Interviewer: What is the target, and where does the binder sit?

Designer: It is a coenzyme Q-binding protein COQ10 START domain-containing protein from Chromobacteriaceae. A 94-residue minibinder lies against a helical stretch and a neighbouring segment of strand and loop. All structures and binding outcomes here are computed predictions, not laboratory measurements.

Interviewer: The target sequence is: MIVSSETPAGPGFLPMQHVEKSVLVAHTPAQMYALVDDIEHYSRFLPWCGKAEVLSRDGGQVVASLHIDYLKVRQQFTTRNHNVENESIKMELVEGPFELLEGLWHFKPLGEFGCKIEFSLRYQFSSRILEKLIGPVFGHISGTLVDAFIKEADRKYGDD

The starting binder is: SLLDKLSEEELQQIRDIQADFIDGVYEAIANSGSDEELQLAFIGPQVELFIKLYELIQGVDHLTEEEKDDIIEDQGDAAVERAQEIYEAYRESQ

The predicted pose of the binder on its target:
Amino acid sequence: MIVSSETPAGPGFLPMQHVEKSVLVAHTPAQMYALVDDIEHYSRFLPWCGKAEVLSRDGGQVVASLHIDYLKVRQQFTTRNHNVENESIKMELVEGPFELLEGLWHFKPLGEFGCKIEFSLRYQFSSRILEKLIGPVFGHISGTLVDAFIKEADRKYGDD
Amino acid sequence: SLLDKLSEEELQQIRDIQADFIDGVYEAIANSGSDEELQLAFIGPQVELFIKLYELIQGVDHLTEEEKDDIIEDQGDAAVERAQEIYEAYRESQ
Repeated sequence: MIVSSETPAGPGFLPMQHVEKSVLVAHTPAQMYALVDDIEHYSRFLPWCGKAEVLSRDGGQVVASLHIDYLKVRQQFTTRNHNVENESIKMELVEGPFELLEGLWHFKPLGEFGCKIEFSLRYQFSSRILEKLIGPVFGHISGTLVDAFIKEADRKYGDD
Repeated sequence: SLLDKLSEEELQQIRDIQADFIDGVYEAIANSGSDEELQLAFIGPQVELFIKLYELIQGVDHLTEEEKDDIIEDQGDAAVERAQEIYEAYRESQ
């Protein structure tokens, strides 16, 4: 066997991407949970979001369609969210250009007026070409998502 | 070796697509006022590079899907590596 450099994985194995962010904010868990769950308002403050629709909402489960329209990338995906009111939002893929997409928000009390936000996301595109076409934009989106919600919370609820 | 399966016209179109991308990188550097603006300014040209390569190579009917993916990835990544070198040289000149 001749090995002169690292060989990429075969065509069926794309890298799993991970995003983790933990932040303390001067907004309550209820405020931050409500903002993240207000999916139909995403297009008003998330520059990448061309459209966001709630397809169903039942007993803490929310099915939502999200449309990326950003930097020449136009892509739709659908998630199913499992909400625990004011506490957590777990997101999983229903449909989209991913082999896997899983997200988790935790909103933990920090004193009377604050919140510790914990966000994690892991994802894997369904093909090498989709990774090249969508990956740079989705990497930017996912890497700035928590900061975007904090900025909107500051605008909506004021700097506390 | 996979490039041997392409016509001279297709090879020239690849070079033109790569050159257009590099022009976009220079324009992004020239027009950006901050590191944040520059990071965003690279994303659009990079996406367009791969879109154009995809559209070109998808039309080459005698290639397998794996061969098409290999050409698109290899030729696009080569241009991105050159862009990284250009950006690093710019950073060192600042």

How do they meet?

Designer: Binder helix 2 runs across target L71, K72 and V73 and the helical surface from I129 to H140. Helix 3 turns acidic side chains toward target R128 and K132.

Interviewer: Each step mutates the current lead, initially that starting binder. What happens with D77N, where the helix 3 aspartate forms a salt bridge with target K132?

Designer: The variant is a poorer predicted binder and is dropped. Asparagine still hydrogen-bonds to K132, but the binder shifts. A neutral amide probably cannot replace the attraction between opposite charges.

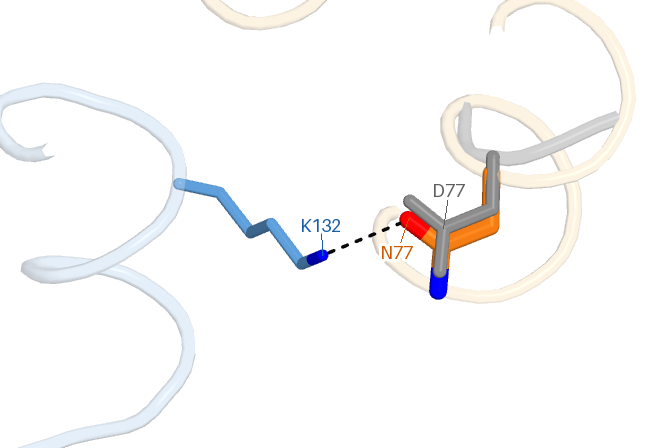
Binder mutation D77N beside target K132, with the old side chain gray, the new one orange and the target blue. Here and below, any dashes link polar atoms that lie close in one sampled model; only those that persist from model to model count as bonds in the text.

Interviewer: And Q84N? That helix 3 glutamine has no lasting contact with the target.

Designer: Predicted binding is essentially unchanged, so the starting design stays. The shorter amide makes no lasting contact either.

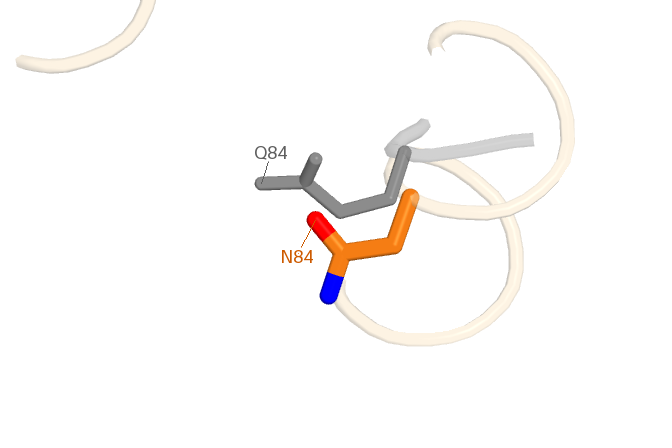
Binder mutation Q84N, with no target residue near enough to draw.

Interviewer: What about I43G with D69W? On helix 2, I43 nestles against target L71, P136, V137 and H140, while D69 on helix 3 touches target I129.

Designer: This is expected to be a much weaker binder, and it is discarded. No reliable arrangement emerges, so the new contacts are unknown. Glycine plausibly empties a hydrophobic patch, but the bulky tryptophan could also be responsible.

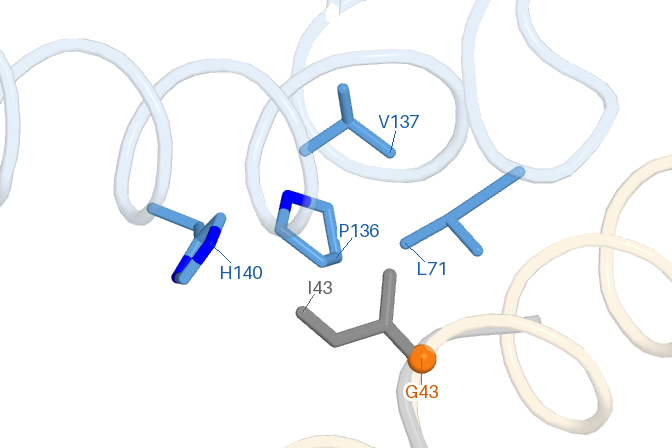
Binder mutation I43G laid onto the earlier pose, with target L71, P136, V137 and H140.

Interviewer: Next come V47L and I51Y on helix 2. V47 rests on target V73, and I51 only grazes target K72 and L133.

Designer: Together they give a poorer predicted binder, and neither is kept. Leucine reaches target V73, P136 and V137, and tyrosine meets L133, but the pose moves. The larger side chains may push the helix out of position despite their added contacts.

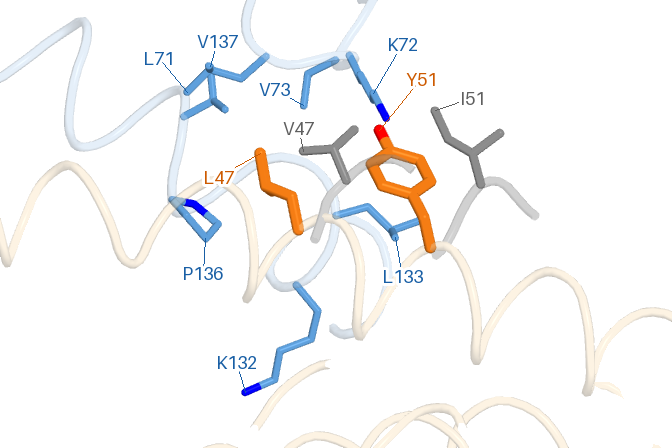
Binder mutations V47L and I51Y among target residues including V73, L133, P136 and V137.

Interviewer: Suppose that lightly touching isoleucine changes through I51K, alongside E65Q at a helix 3 position with no steady partner.

Designer: That design is expected to be a stronger binder and becomes the current lead. The lysine hydrogen-bonds to the backbone of target K72 and lies against target L133, while Q65 stays uninvolved. Lysine's hydrocarbon stem and polar tip seem suited to this spot, though the mutations are not tested separately.

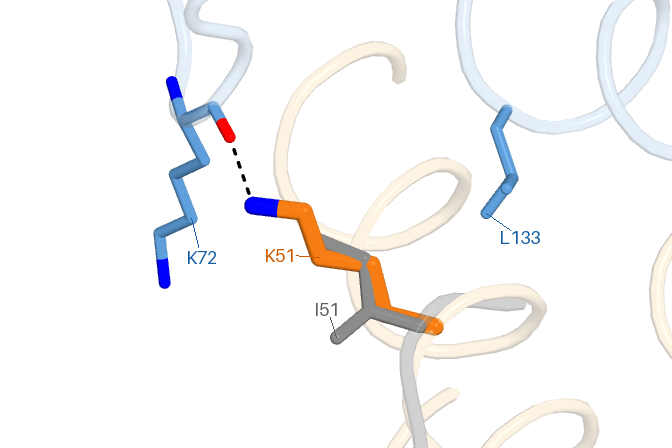
Binder mutation I51K with target K72 and L133.

Interviewer: How about L40W and D70L? L40 on helix 2 leans on target H140, and D70 on helix 3 pairs with target R128.

Designer: The result is a far poorer predicted binder, so the current lead stands. Tryptophan touches target G139, H140 and G143, and the shifted binder picks up contacts with target M1 and S5. However, L70 has no stable partner, and binder E66 also loses its salt bridge to R128. Lost charge pairing, added bulk or both could explain it.

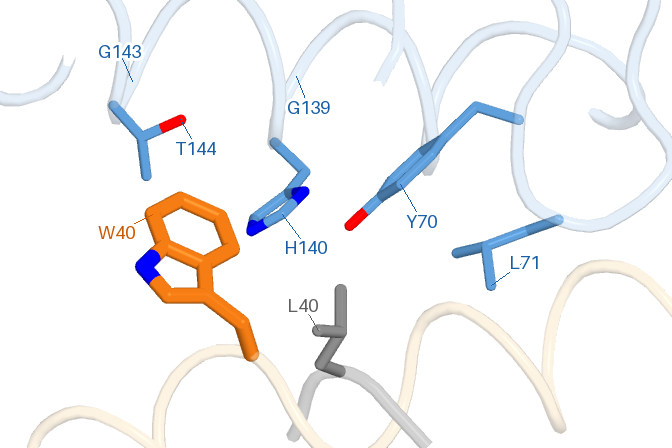
Binder mutation L40W with target Y70, L71, G139, H140, G143 and T144.

Interviewer: What does G44E do? The helix 2 glycine just brushes target L71.

Designer: It makes a better predicted binder and is carried forward. Glutamate lies along target K72 and forms a salt bridge with it. The gain likely comes from reaching a positive charge that glycine, with no side chain, cannot engage.

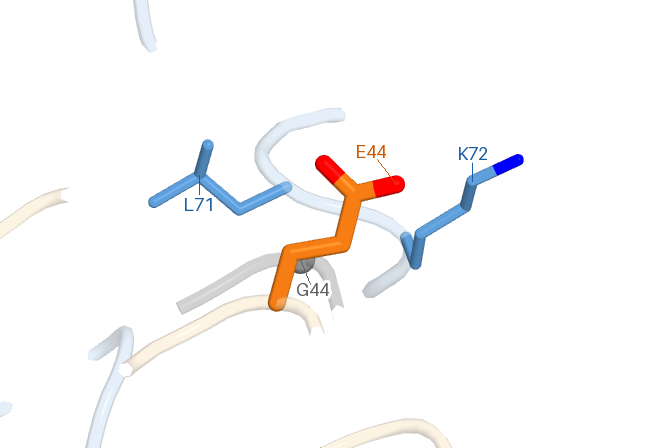
Binder mutation G44E with target L71 and K72.

Interviewer: Now take L2F with E73K. L2 is in a loop with no regular target contact, while E73 on helix 3 forms a salt bridge with target R128 and touches K132.

Designer: A much weaker binder is expected, and both mutations are dropped. The pose is too uncertain to read contacts from. Placing lysine between two positive target residues probably causes repulsion, although L2F may contribute.

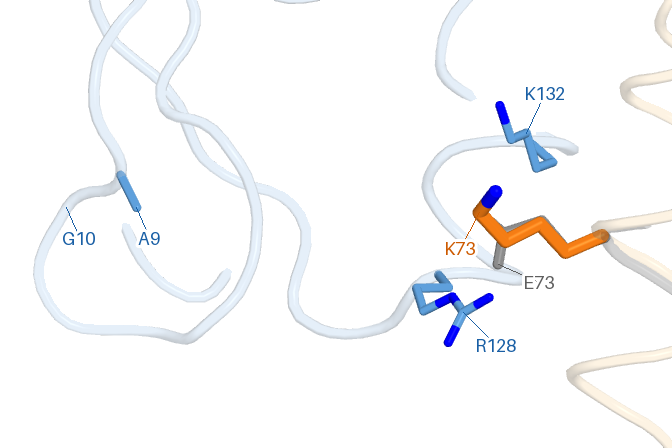
Binder mutation E73K with target A9, G10, R128 and K132.

Interviewer: And Q75E with A78Y, two helix 3 positions that do not consistently touch the target?

Designer: It is a comparable predicted binder, so the current lead is retained. Neither new side chain finds a steady partner, which may be why the added charge and bulk matter little.

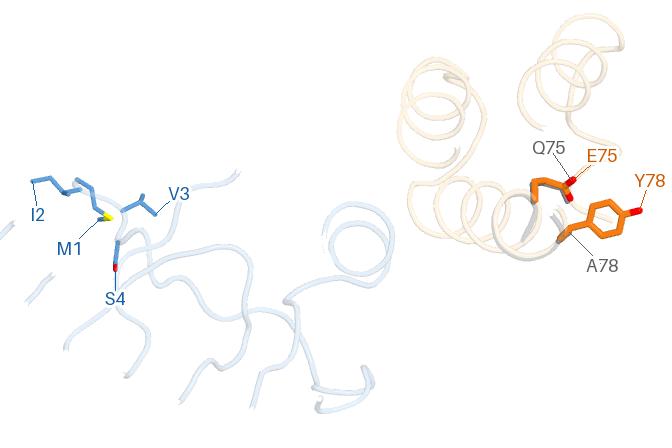
Binder mutations Q75E and A78Y with target M1, I2, V3 and S4.

Interviewer: P45N on helix 2 and R91K on helix 3 also change residues without steady target contacts. How do they fare?

Designer: They yield a better predicted binder, and both are kept. Neither new residue engages the target, but binder L40 and E44 now touch target L71. Proline disrupts helical hydrogen bonding, so removing it may let helix 2 settle differently. That is an inference, and the effect of R91K is not separated out.

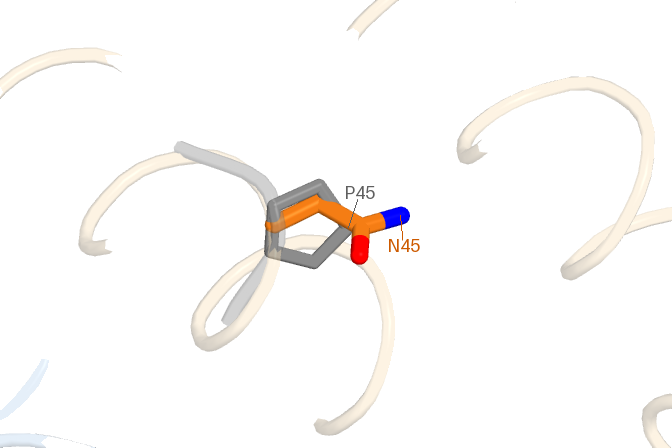
Binder mutation P45N, with no target residue close enough to show.

Interviewer: What about L40Y and V47Q? L40 now touches target L71 and H140, and V47 touches target K72 and V73.

Designer: This variant is expected to be a far weaker binder and is set aside. Tyrosine keeps only H140, and glutamine only V73. Binder K51 loses its contacts with target K72 and L133, and binder E66 loses a backbone hydrogen bond it has been making to target R128. New contacts with target I2 do not compensate. More polar side chains may fit this largely hydrophobic surface badly.

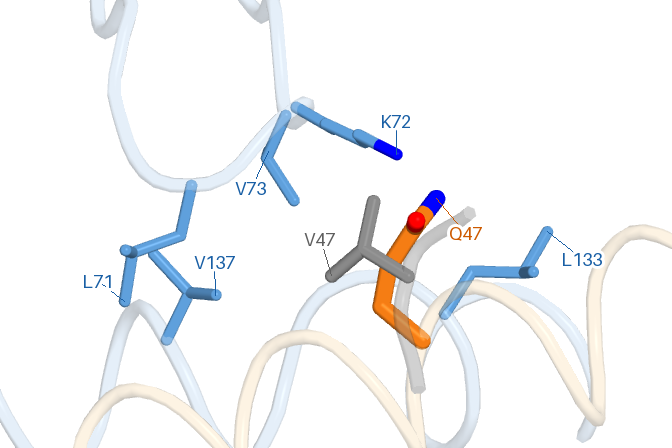
Binder mutation V47Q with target L71, K72, V73, L133 and V137.

Interviewer: And if L40Y comes with E48Q? On helix 2, E48 starts out salt-bridged to target K72, but now simply rests against it.

Designer: That too is a much poorer predicted binder, and it is dropped. Glutamine keeps the K72 contact, while tyrosine again loses target L71 and binder E66 loses its hydrogen bond. All the variants with an aromatic residue at position 40 fare badly, suggesting leucine fits better. Each carries another mutation, though, and this one removes a negative charge near K72.

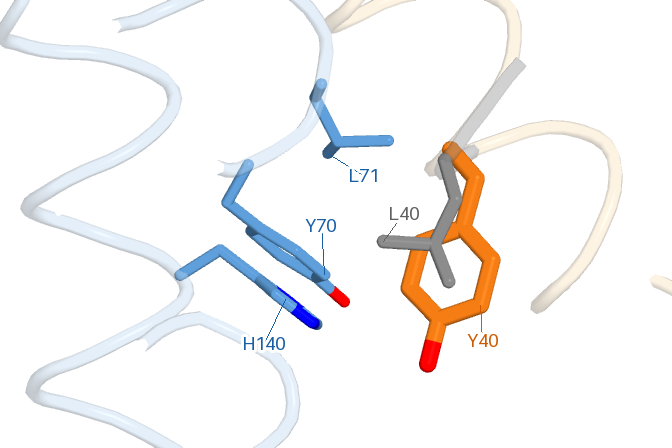
Binder mutation L40Y with target Y70, L71 and H140.

Interviewer: The next step combines D69S and D77N, changing the aspartates that touch target I129 and pair with target K132, respectively.

Designer: It is expected to be a weaker binder, so the current lead remains. Serine still touches I129 and asparagine hydrogen-bonds to K132, but the pose shifts and binder E66 loses its hydrogen bond to target R128. Since D77N alone also lowers predicted binding, the missing salt bridge is a likely cause.

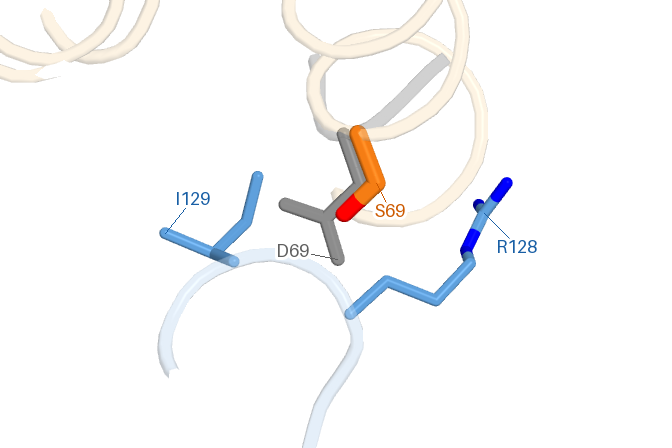
Binder mutation D69S with target R128 and I129.

Interviewer: What of Y54L, where the helix 2 tyrosine sits against target I129?

Designer: Predicted binding is about level, and tyrosine stays. Leucine also contacts I129, although binder K51 loses touch with target L133. An aromatic ring seems unnecessary for this hydrophobic contact.

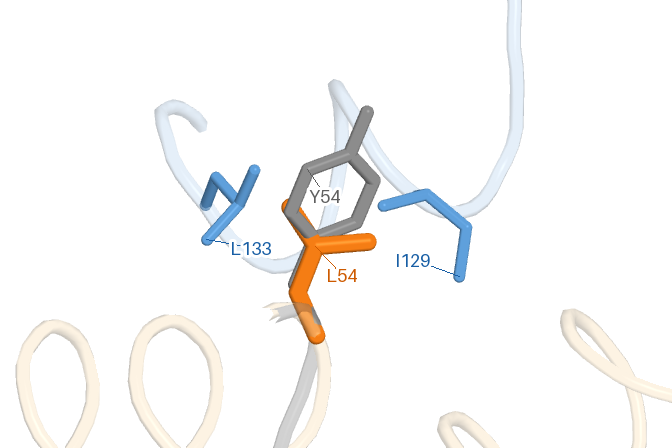
Binder mutation Y54L with target I129 and L133.

Interviewer: And D69S with E73N? D69 touches target I129, while E73 pairs with target R128 and lies against K132.

Designer: The pair gives a far poorer predicted binder and is not kept. Serine retains I129, and asparagine touches R128 and K132 without a salt bridge. Binder L40 also loses target L71, and binder E66 loses its hydrogen bond. Together with the E73K variant, this points to a need for negative charge at position 73, though neither step isolates it.

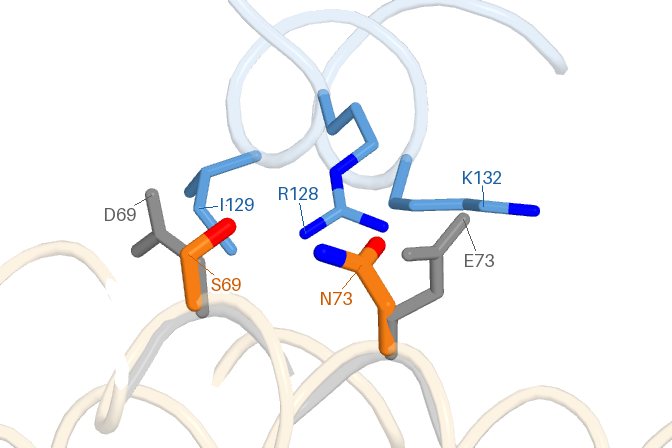
Binder mutations E73N and D69S with target R128, I129 and K132.

Interviewer: Which design comes out best overall?

Designer: The one carrying G44E, P45N, I51K, E65Q and R91K. It is expected to be a much stronger binder than the start, and its interface is modelled with confidence.

Its sequence is: SLLDKLSEEELQQIRDIQADFIDGVYEAIANSGSDEELQLAFIENQVELFKKLYELIQGVDHLTQEEKDDIIEDQGDAAVERAQEIYEAYKESQ

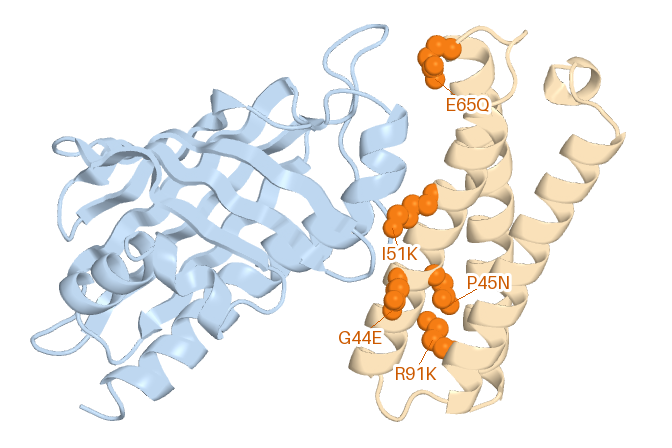
The final complex, with the target pale blue, the binder pale orange and side chains that differ from the start as orange spheres.

Interviewer: So what does this target want from a binder?

Designer: On helix 2, the predictions favor aliphatic L40, I43 and V47 against the target patch of L71, V73, P136, V137 and H140. Beside them, they favor glutamate at 44 for the charge of target K72, and probably lysine at 51 for its backbone. Binder F50 and I72 rest on target K132 and I129 but are untested, and position 54 accepts tyrosine or leucine.

On helix 3, they favor acidic D70, E73 and D77 facing target R128 and K132, with the most direct evidence for D77. They argue against neutralizing or reversing those charges. More tentatively, because these mutations come in pairs, they argue against aromatics at 40, glycine at 43, larger or polar residues at 47 and keeping proline at 45.